# A nanobody against the helices and sheet edge of ribonuclease P protein

The nanobody covered a surface of the ribonuclease P protein component from Hydrogenimonas where helices lay beside the exposed edge of a β-sheet. One helix presented nonpolar side chains among arginine and lysine residues, the edge strand offered backbone groups for hydrogen bonding, and a pocket lay between the sheet and another helix near the N-terminus.

Target sequence: MHFESLKRTADFNRVYKSNKRWHDKAFVLFAVPSKKGYGVGFVASKKIGNAVKRARAKRRLRALFLKMAPTLKKGEYVLVAKPPVLELPFSELEKAFNRAIKRLDIGQ

Starting nanobody: QLQLVESGGGLVQAGGSLRLSCTASGSTYVMGWFRQGPGKEREFVAVINVDDGSTYYVDSVKGRFTISRDNAKNTLYLQMNSLKSEDTAVYYCAAISNPAFSRLYWGKGTRVTVSS

Modelled complex:
């Protein structure tokens, strides 16, 4: 646990320090450009609900990210769930992600 | 260093069926299929969450394609029925291996050609 927590903390902190962040109603997206490829982290806090709801939020964000990945520039990304991610239609999540891509200029 | 190896591509007549496979060398949390047709950008086809088996499909393949996974073999499948010429593409397997922070992994692709 100690190694994973420290490693994951440093990775998240690196991405959180980025000026490329976008707050949507369903999630917050953080991005750091990189030439090495794609990295991604998913966060669901207690604001989402119990452990079952947090796992569901992360599953929906993982599926969303994988679907949108071909449209992204290489970089490291963190998606932070907000409660609406649990219930919004998947098509609305896609629209939200496309807005973030344009606003952060992370599309290719 | 997760490795993904696709297989099962080939030439098939319109209306036919084909099953693609992708074997992963390690743990996965989300797996998916993407495709790139001639002169087009790579596009999403389908994704499956490994933990609960939930799936999502692009509208153009709903009812014709089925994504599935054999946990014991660590293998992802795409069953493609009622194939159309517009399904002609190189099909790529993709995966996320770590629930916390992960690289996105891609296979090298398998070619599917649908002839009239």
């Amino acid at each position: 646990m100690h190694f994973e927590s420290l490693k994951r903390t440093a990775d998240f902190n690196r991405v959180y320090k980025s000026n490329k962040r976008w707050h949507d109603k369903a999630f917050v997206l953080f991005a750091v450009p990189s030439k090495k490829g794609y990295g991604v982290g998913f966060v669901a806090s207690k604001k989402i609900g119990n452990a079952v709801k947090r796992a569901r939020a992360k599953r929906r964000l993982r599926a969303l990210f994988l679907k949108m990945a071909p449209t992204l520039k290489k970089g490291e990304y963190v998606l932070v769930a907000k409660p609406p991610v649990l219930e919004l239609p998947f098509s609305e999540l896609e629209k939200a992600f496309n807005r973030a891509i344009k606003r952060l200029d992370i599309g290719q | 260093q997760l490795q993904l190896v696709e297989s099962g591509g080939g030439l098939v007549q319109a209306g036919g069926s084909l099953r693609l496979s992708c074997t992963a060398s390690g743990s996965t949390y989300v797996m998916g299929w993407f495709r790139q047709g001639p002169g087009k950008e790579r596009e999403f086809v389908a994704v499956i969450n490994v933990d609960d088996g939930s799936t999502y499909y692009v509208d153009s393949v709903k009812g014709r394609f089925t994504i599935s996974r054999d946990n014991a073999k660590n293998t992802l499948y795409l069953q493609m029925n009622s194939l159309k010429s517009e399904d002609t593409a190189v099909y790529y397997c993709a995966a996320i291996s770590n629930p916390a922070f992960s690289r996105l992994y891609w296979g090298k692709g398998t070619r599917v050609t649908v002839s009239s």

Residues were numbered sequentially along each chain, without an antibody numbering scheme. All structures and changes in binding came from computational prediction, and none were measured in the laboratory.

In the starting model, the binder's CDR3 loop ran along the sheet edge, where its A100, S102 and L104 formed backbone hydrogen bonds with target F42, V40 and Y38, respectively. Binder V30, F34, F44, V47 and Y56 covered the target helix from R62 to P70, while N49, D51 and D52 of CDR2 gathered around target R59. Each mutant was made from the baseline, the best design up to that point, and compared with it.

## The CDR3 loop and the helical face

The F101T mutant, altered in CDR3, was predicted to bind much more weakly than the starting design. The phenylalanine had filled the pocket between target D11, F12 and V15 on the helix and G39, V40, G41, E76 and V78 on the sheet. Threonine made only a backbone hydrogen bond with target S5. The binder shifted toward the target's N-terminal residues, losing its hydrogen bonds with target V40 and F42. Glycines leave room on the face of a strand, and a broad ring probably filled that room as a small polar side chain could not.

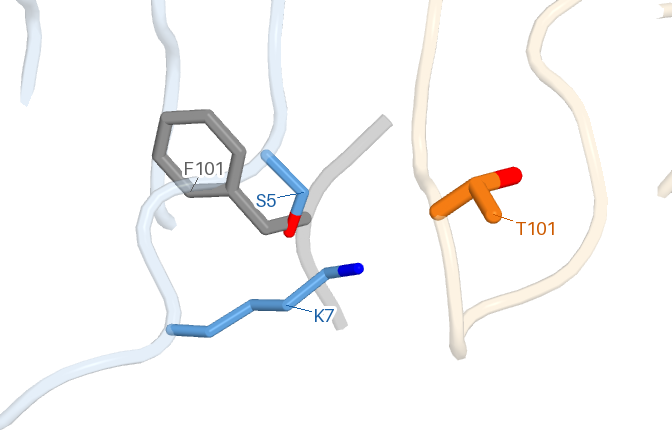
F101T near target S5 and K7, with the baseline binder laid onto the mutant's pose, the old side chain in gray, the new one in orange and target residues in blue. Dashes in these pictures mark polar contacts in a single prediction; some don't hold up in repeat predictions, and the text doesn't count them.

Combining mutations in CDR2 and CDR3, D52S/I96V also gave much weaker predicted binding. Binder D52 had formed a salt bridge with target R59, and binder I96 had rested against target F42. The mutant could not be placed reliably on the target. Removing the charge, shortening the nonpolar side chain or both might have been responsible.

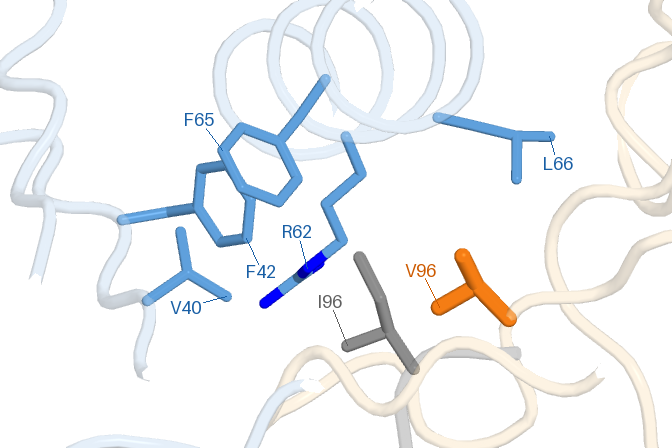
I96V with target V40, F42, R62, F65 and L66.

With V47W, at the start of CDR2, the nanobody was expected to bind far more weakly. Valine had lain against A63 and L66 of the target helix, whereas the tryptophan mutant had no dependable binding position. The indole was probably too bulky for a place where the two proteins approached closely.

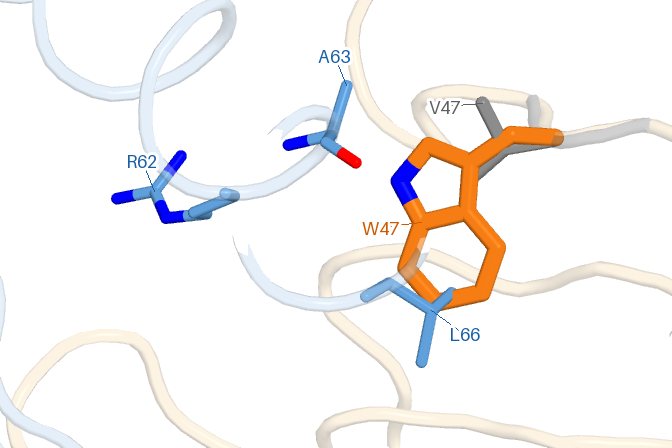
V47W laid onto the baseline pose, beside target R62, A63 and L66.

The CDR3 mutation S102T weakened predicted binding. Serine had paired through its backbone with target V40. Threonine still touched that residue, but its backbone bonded to target S5 instead, and the shifted binder lost contacts with target F42 and F12. The added methyl group may have interfered with close pairing along the strand, since even a backbone interaction needs room for the attached side chain.

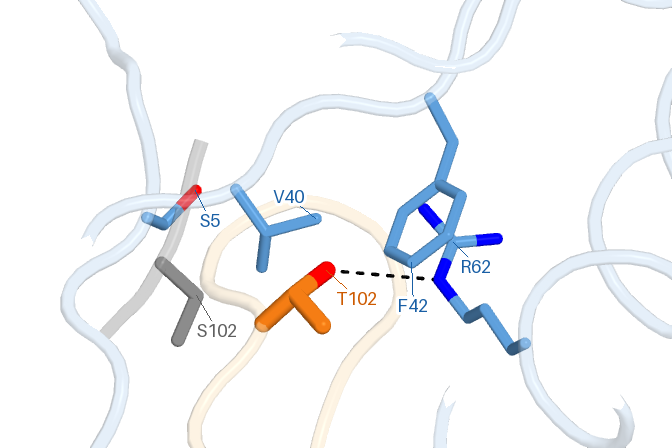
S102T with target S5, V40, F42 and R62.

V30M, in CDR1, was likewise predicted to bind more weakly. Methionine kept valine's contacts with target R62 and L66 and reached A63 as well. The binder shifted and gained other contacts along this helix, but CDR3 lost those with target F42 and F12. The longer side chain apparently added contact on one side of the interface at the expense of the other, and the starting design remained the baseline.

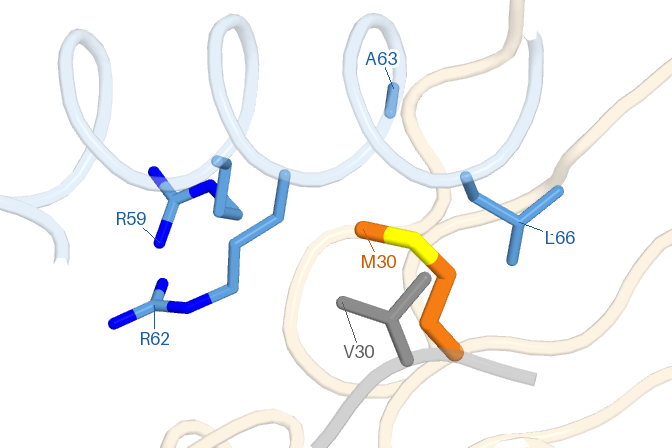
V30M with target R59, R62, A63 and L66.

## The CDR2 region and the pocket over the sheet

The S54V mutant, changed in CDR2, was predicted to bind more tightly and became the baseline. Neither serine nor valine touched the target consistently, so the contacts did not explain the gain.

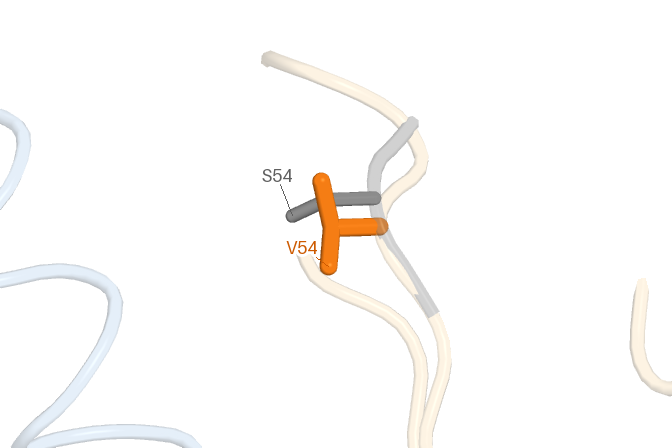
S54V, with no target residue near enough to be drawn.

F101Y added a hydroxyl to the CDR3 ring and tightened predicted binding, so it was carried forward with S54V. Tyrosine retained contact with target D11, F12 and G39 through G41, although it no longer touched V15. It also met target R8, bonding to it through the binder's backbone, and formed a hydrogen bond with target E76. The pocket seemed able to accept a polar group on the ring because a carboxylate lay within reach.

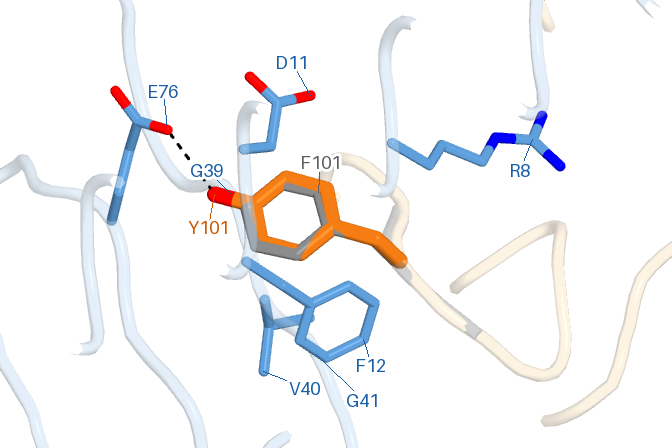
F101Y among target R8, D11, F12, G39, V40, G41 and E76.

Predicted binding fell sharply with N49L in CDR2. Asparagine had lain against target R59, and no reliable arrangement of the complex emerged with leucine. The two side chains are similar in size, which suggested that the amide's polarity or flat shape mattered beside the arginine.

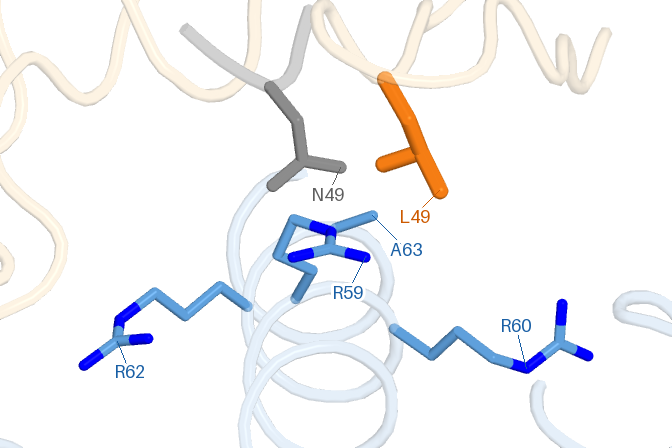
N49L with target R59, R60, R62 and A63.

The Y101I mutant was computed to bind much more weakly than the baseline. Isoleucine kept none of tyrosine's pocket contacts and merely grazed target S5, while the binder shifted and its I96 parted from target F42. Together with the threonine result, this implied that nonpolar character was not enough, and that the pocket preferred a flat ring to a β-branched side chain.

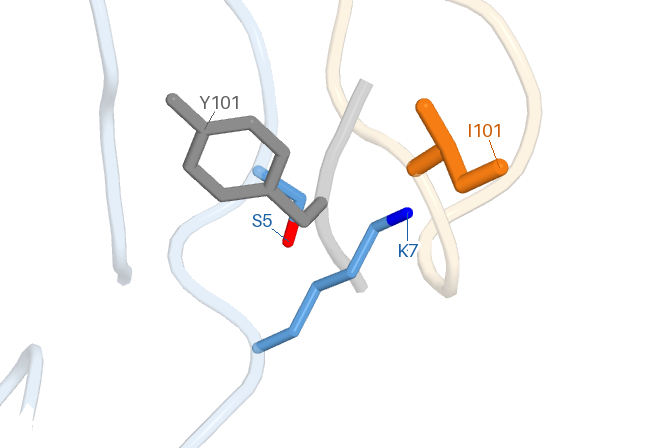
Y101I near target S5 and K7, with the baseline binder laid onto the mutant's pose.

Y56L, just beyond CDR2, brought a large loss in predicted binding. Tyrosine had spanned target A63 and F90, whereas leucine touched only F90. The ring's length and breadth were probably needed to reach both helical residues at once.

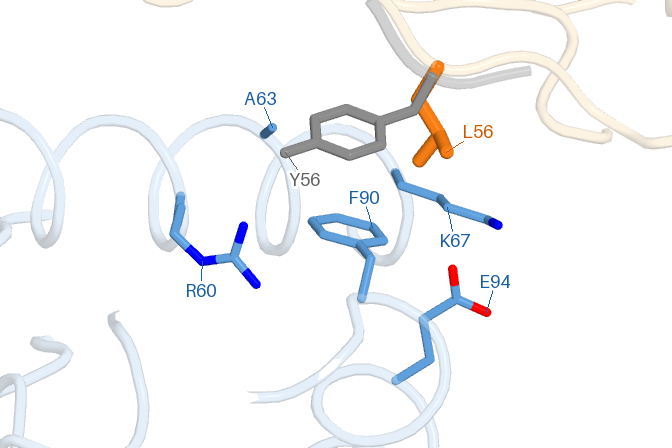
Y56L with target R60, A63, K67, F90 and E94.

With N49H, the nanobody was predicted to bind far more weakly. It adopted a different orientation, in which histidine lay against target K67 and bonded to its backbone, replacing asparagine's contact with target R59. Since neither leucine nor a polar ring could substitute, the site appeared to favor a compact amide, and the baseline kept N49.

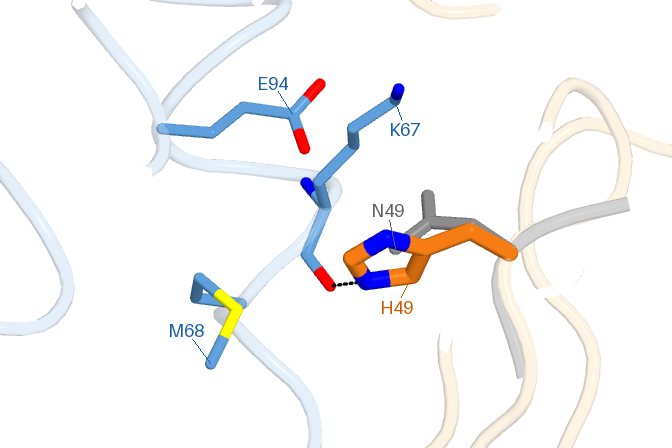
N49H near target K67, M68 and E94, with the baseline binder laid onto the mutant's pose.

## CDR3 between the strand and the helices

The CDR3 mutant P99A was predicted to bind more tightly, and its mutation joined S54V/F101Y in the baseline. The proline backbone had accepted a hydrogen bond from target R62, whereas alanine only brushed target R8. Nearby, however, binder Y101 gained packing against target E76 and a hydrogen bond to the backbone of target Y77. Releasing proline's constraint on the loop may have let the tyrosine settle better into the pocket.

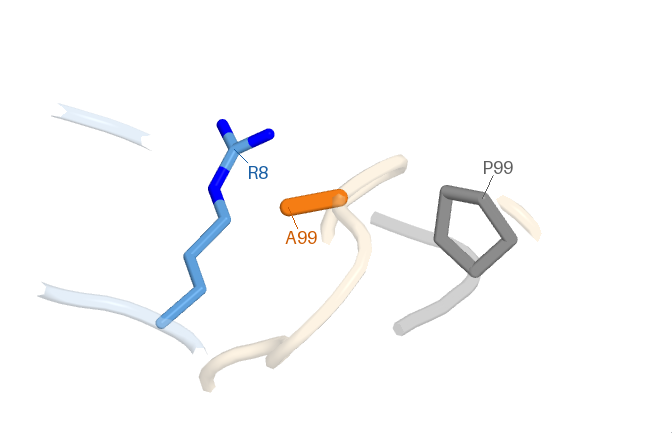
P99A near target R8, with the baseline binder laid onto the mutant's pose.

Farther along the loop, R103S made predicted binding much weaker. Arginine had formed a salt bridge with target E76 and a hydrogen bond to the backbone of target K36. Serine made only glancing contact with target Y38 and G39, and binder Y101 lost its bond to target Y77. The long, positively charged side chain probably fastened this end of the loop and steadied the nearby ring.

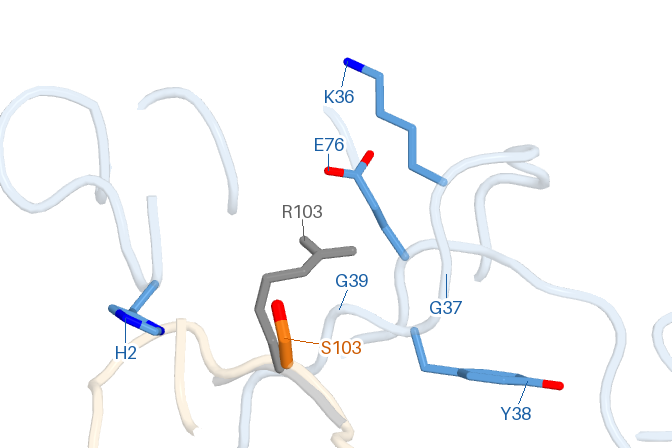
R103S with target K36, Y38, G39 and E76.

A94L, at the base of CDR3, was expected to bind more weakly and was not retained. Alanine had scarcely reached target L66. Leucine pressed against both L66 and P70 of the target, and binder L104 gained contact with target A69. These added contacts did not account for the loss, although crowding at the base of the loop was one possibility.

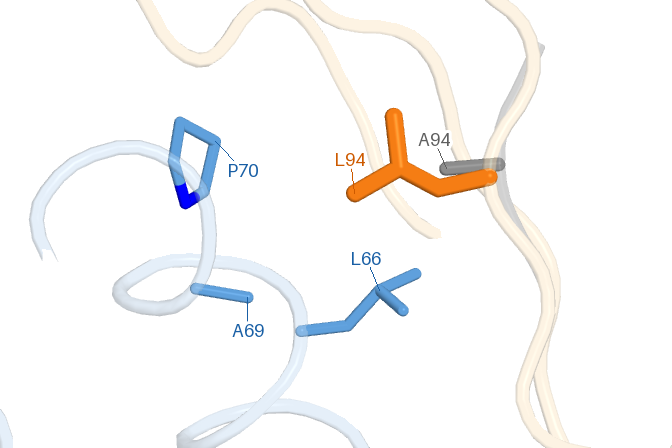
A94L with target L66, A69 and P70.

The double mutant I96L/Y101F was predicted to bind more tightly and became the baseline. Binder I96 had by then been touching target F42, F65 and L66, and leucine kept the first two while exchanging L66 for V40 and R62. Binder F101 gave up tyrosine's hydrogen bonds to target G39, E76 and Y77 but stayed in the pocket and regained target V15. Leucine's different branching may have suited the space between strand and helix, but neither mutation was tested alone in this background, so the gain belonged to the pair.

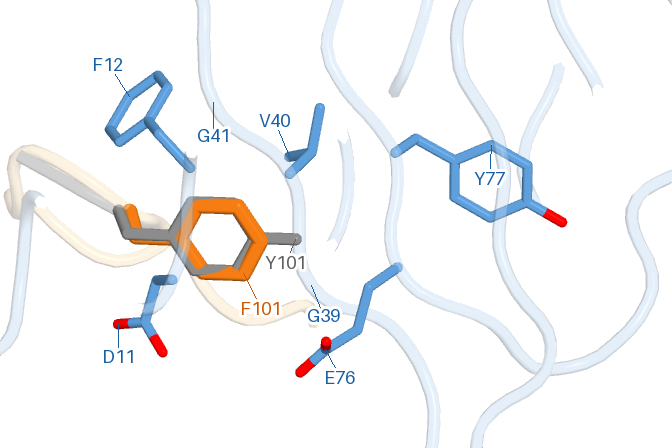
Y101F among target D11, F12, G39, V40, G41, E76 and Y77.

## The CDR2 rim

V54I left predicted binding about the same, and valine stayed in the baseline. Neither side chain made lasting contact with the target, so the extra carbon presumably had little to act on.

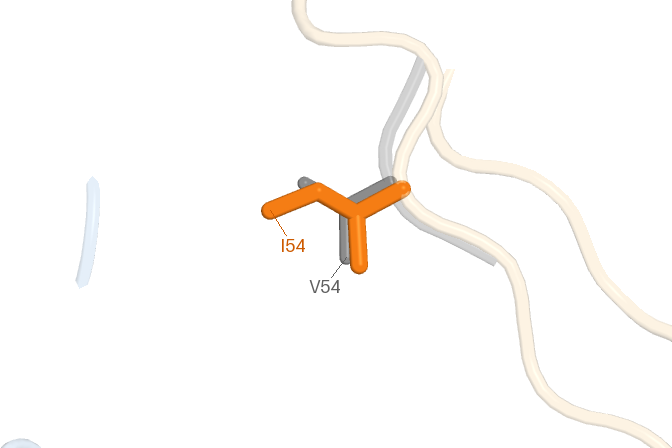
V54I, with no target residue close enough to be shown.

The D51E mutant was predicted to bind about as tightly as the baseline, which kept its aspartate. Both acids lay against target R59 and formed a salt bridge with it. The flexible arginine could apparently accommodate either length.

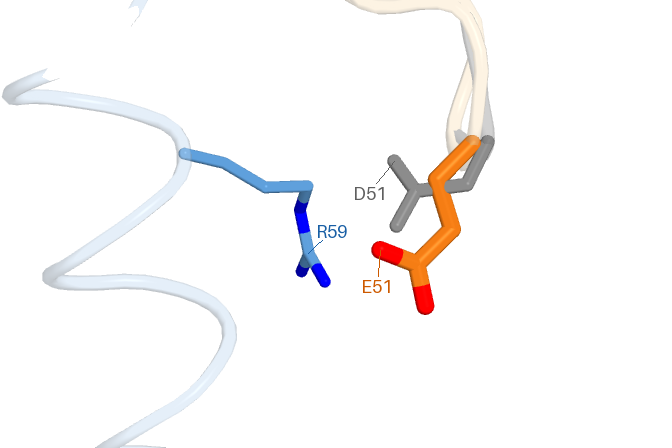
D51E beside target R59.

## The whole interface

The best design carried S54V/I96L/P99A, with binder position 101 back at its original phenylalanine. It was predicted to bind much more tightly than the starting nanobody, and its interface was modelled with confidence.

Final nanobody: QLQLVESGGGLVQAGGSLRLSCTASGSTYVMGWFRQGPGKEREFVAVINVDDGVTYYVDSVKGRFTISRDNAKNTLYLQMNSLKSEDTAVYYCAALSNAAFSRLYWGKGTRVTVSS

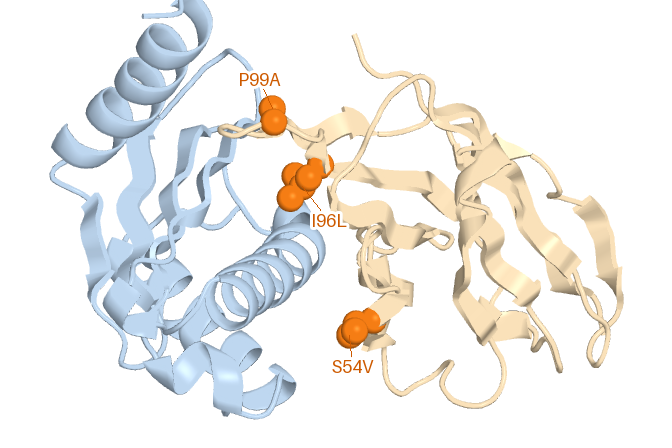
The final complex, with the target in pale blue, the binder in pale orange and the side chains that differ from the start as orange spheres.

Along the sheet, the predictions favored an aromatic ring at binder position 101, either phenylalanine or tyrosine, lying over target G39 through G41. Beside it they favored S102, pairing with the backbone of target V40, and R103, reaching target E76. Alanine was preferred to proline at binder position 99. The best design also placed its L96 between target F42 and F65, although that leucine was assessed only together with the return to F101.

Along the helix, the predictions favored compact nonpolar side chains at binder positions 30, 47 and 94, facing target L66, and a tyrosine at 56 to span target A63 and F90. Target R59 was best met by binder N49 with acids at 51 and 52. Either acid served at 51, while the separate contribution of D52 remained unresolved. At binder position 54, valine and isoleucine did about equally well without steady contact.

The changes to avoid, according to the predictions, were replacing the binder's rings at 56 and 101 with smaller nonaromatic side chains, exchanging the amide at 49, removing the arginine at 103, and adding a branch at 102 or bulk at 30, 47 and 94.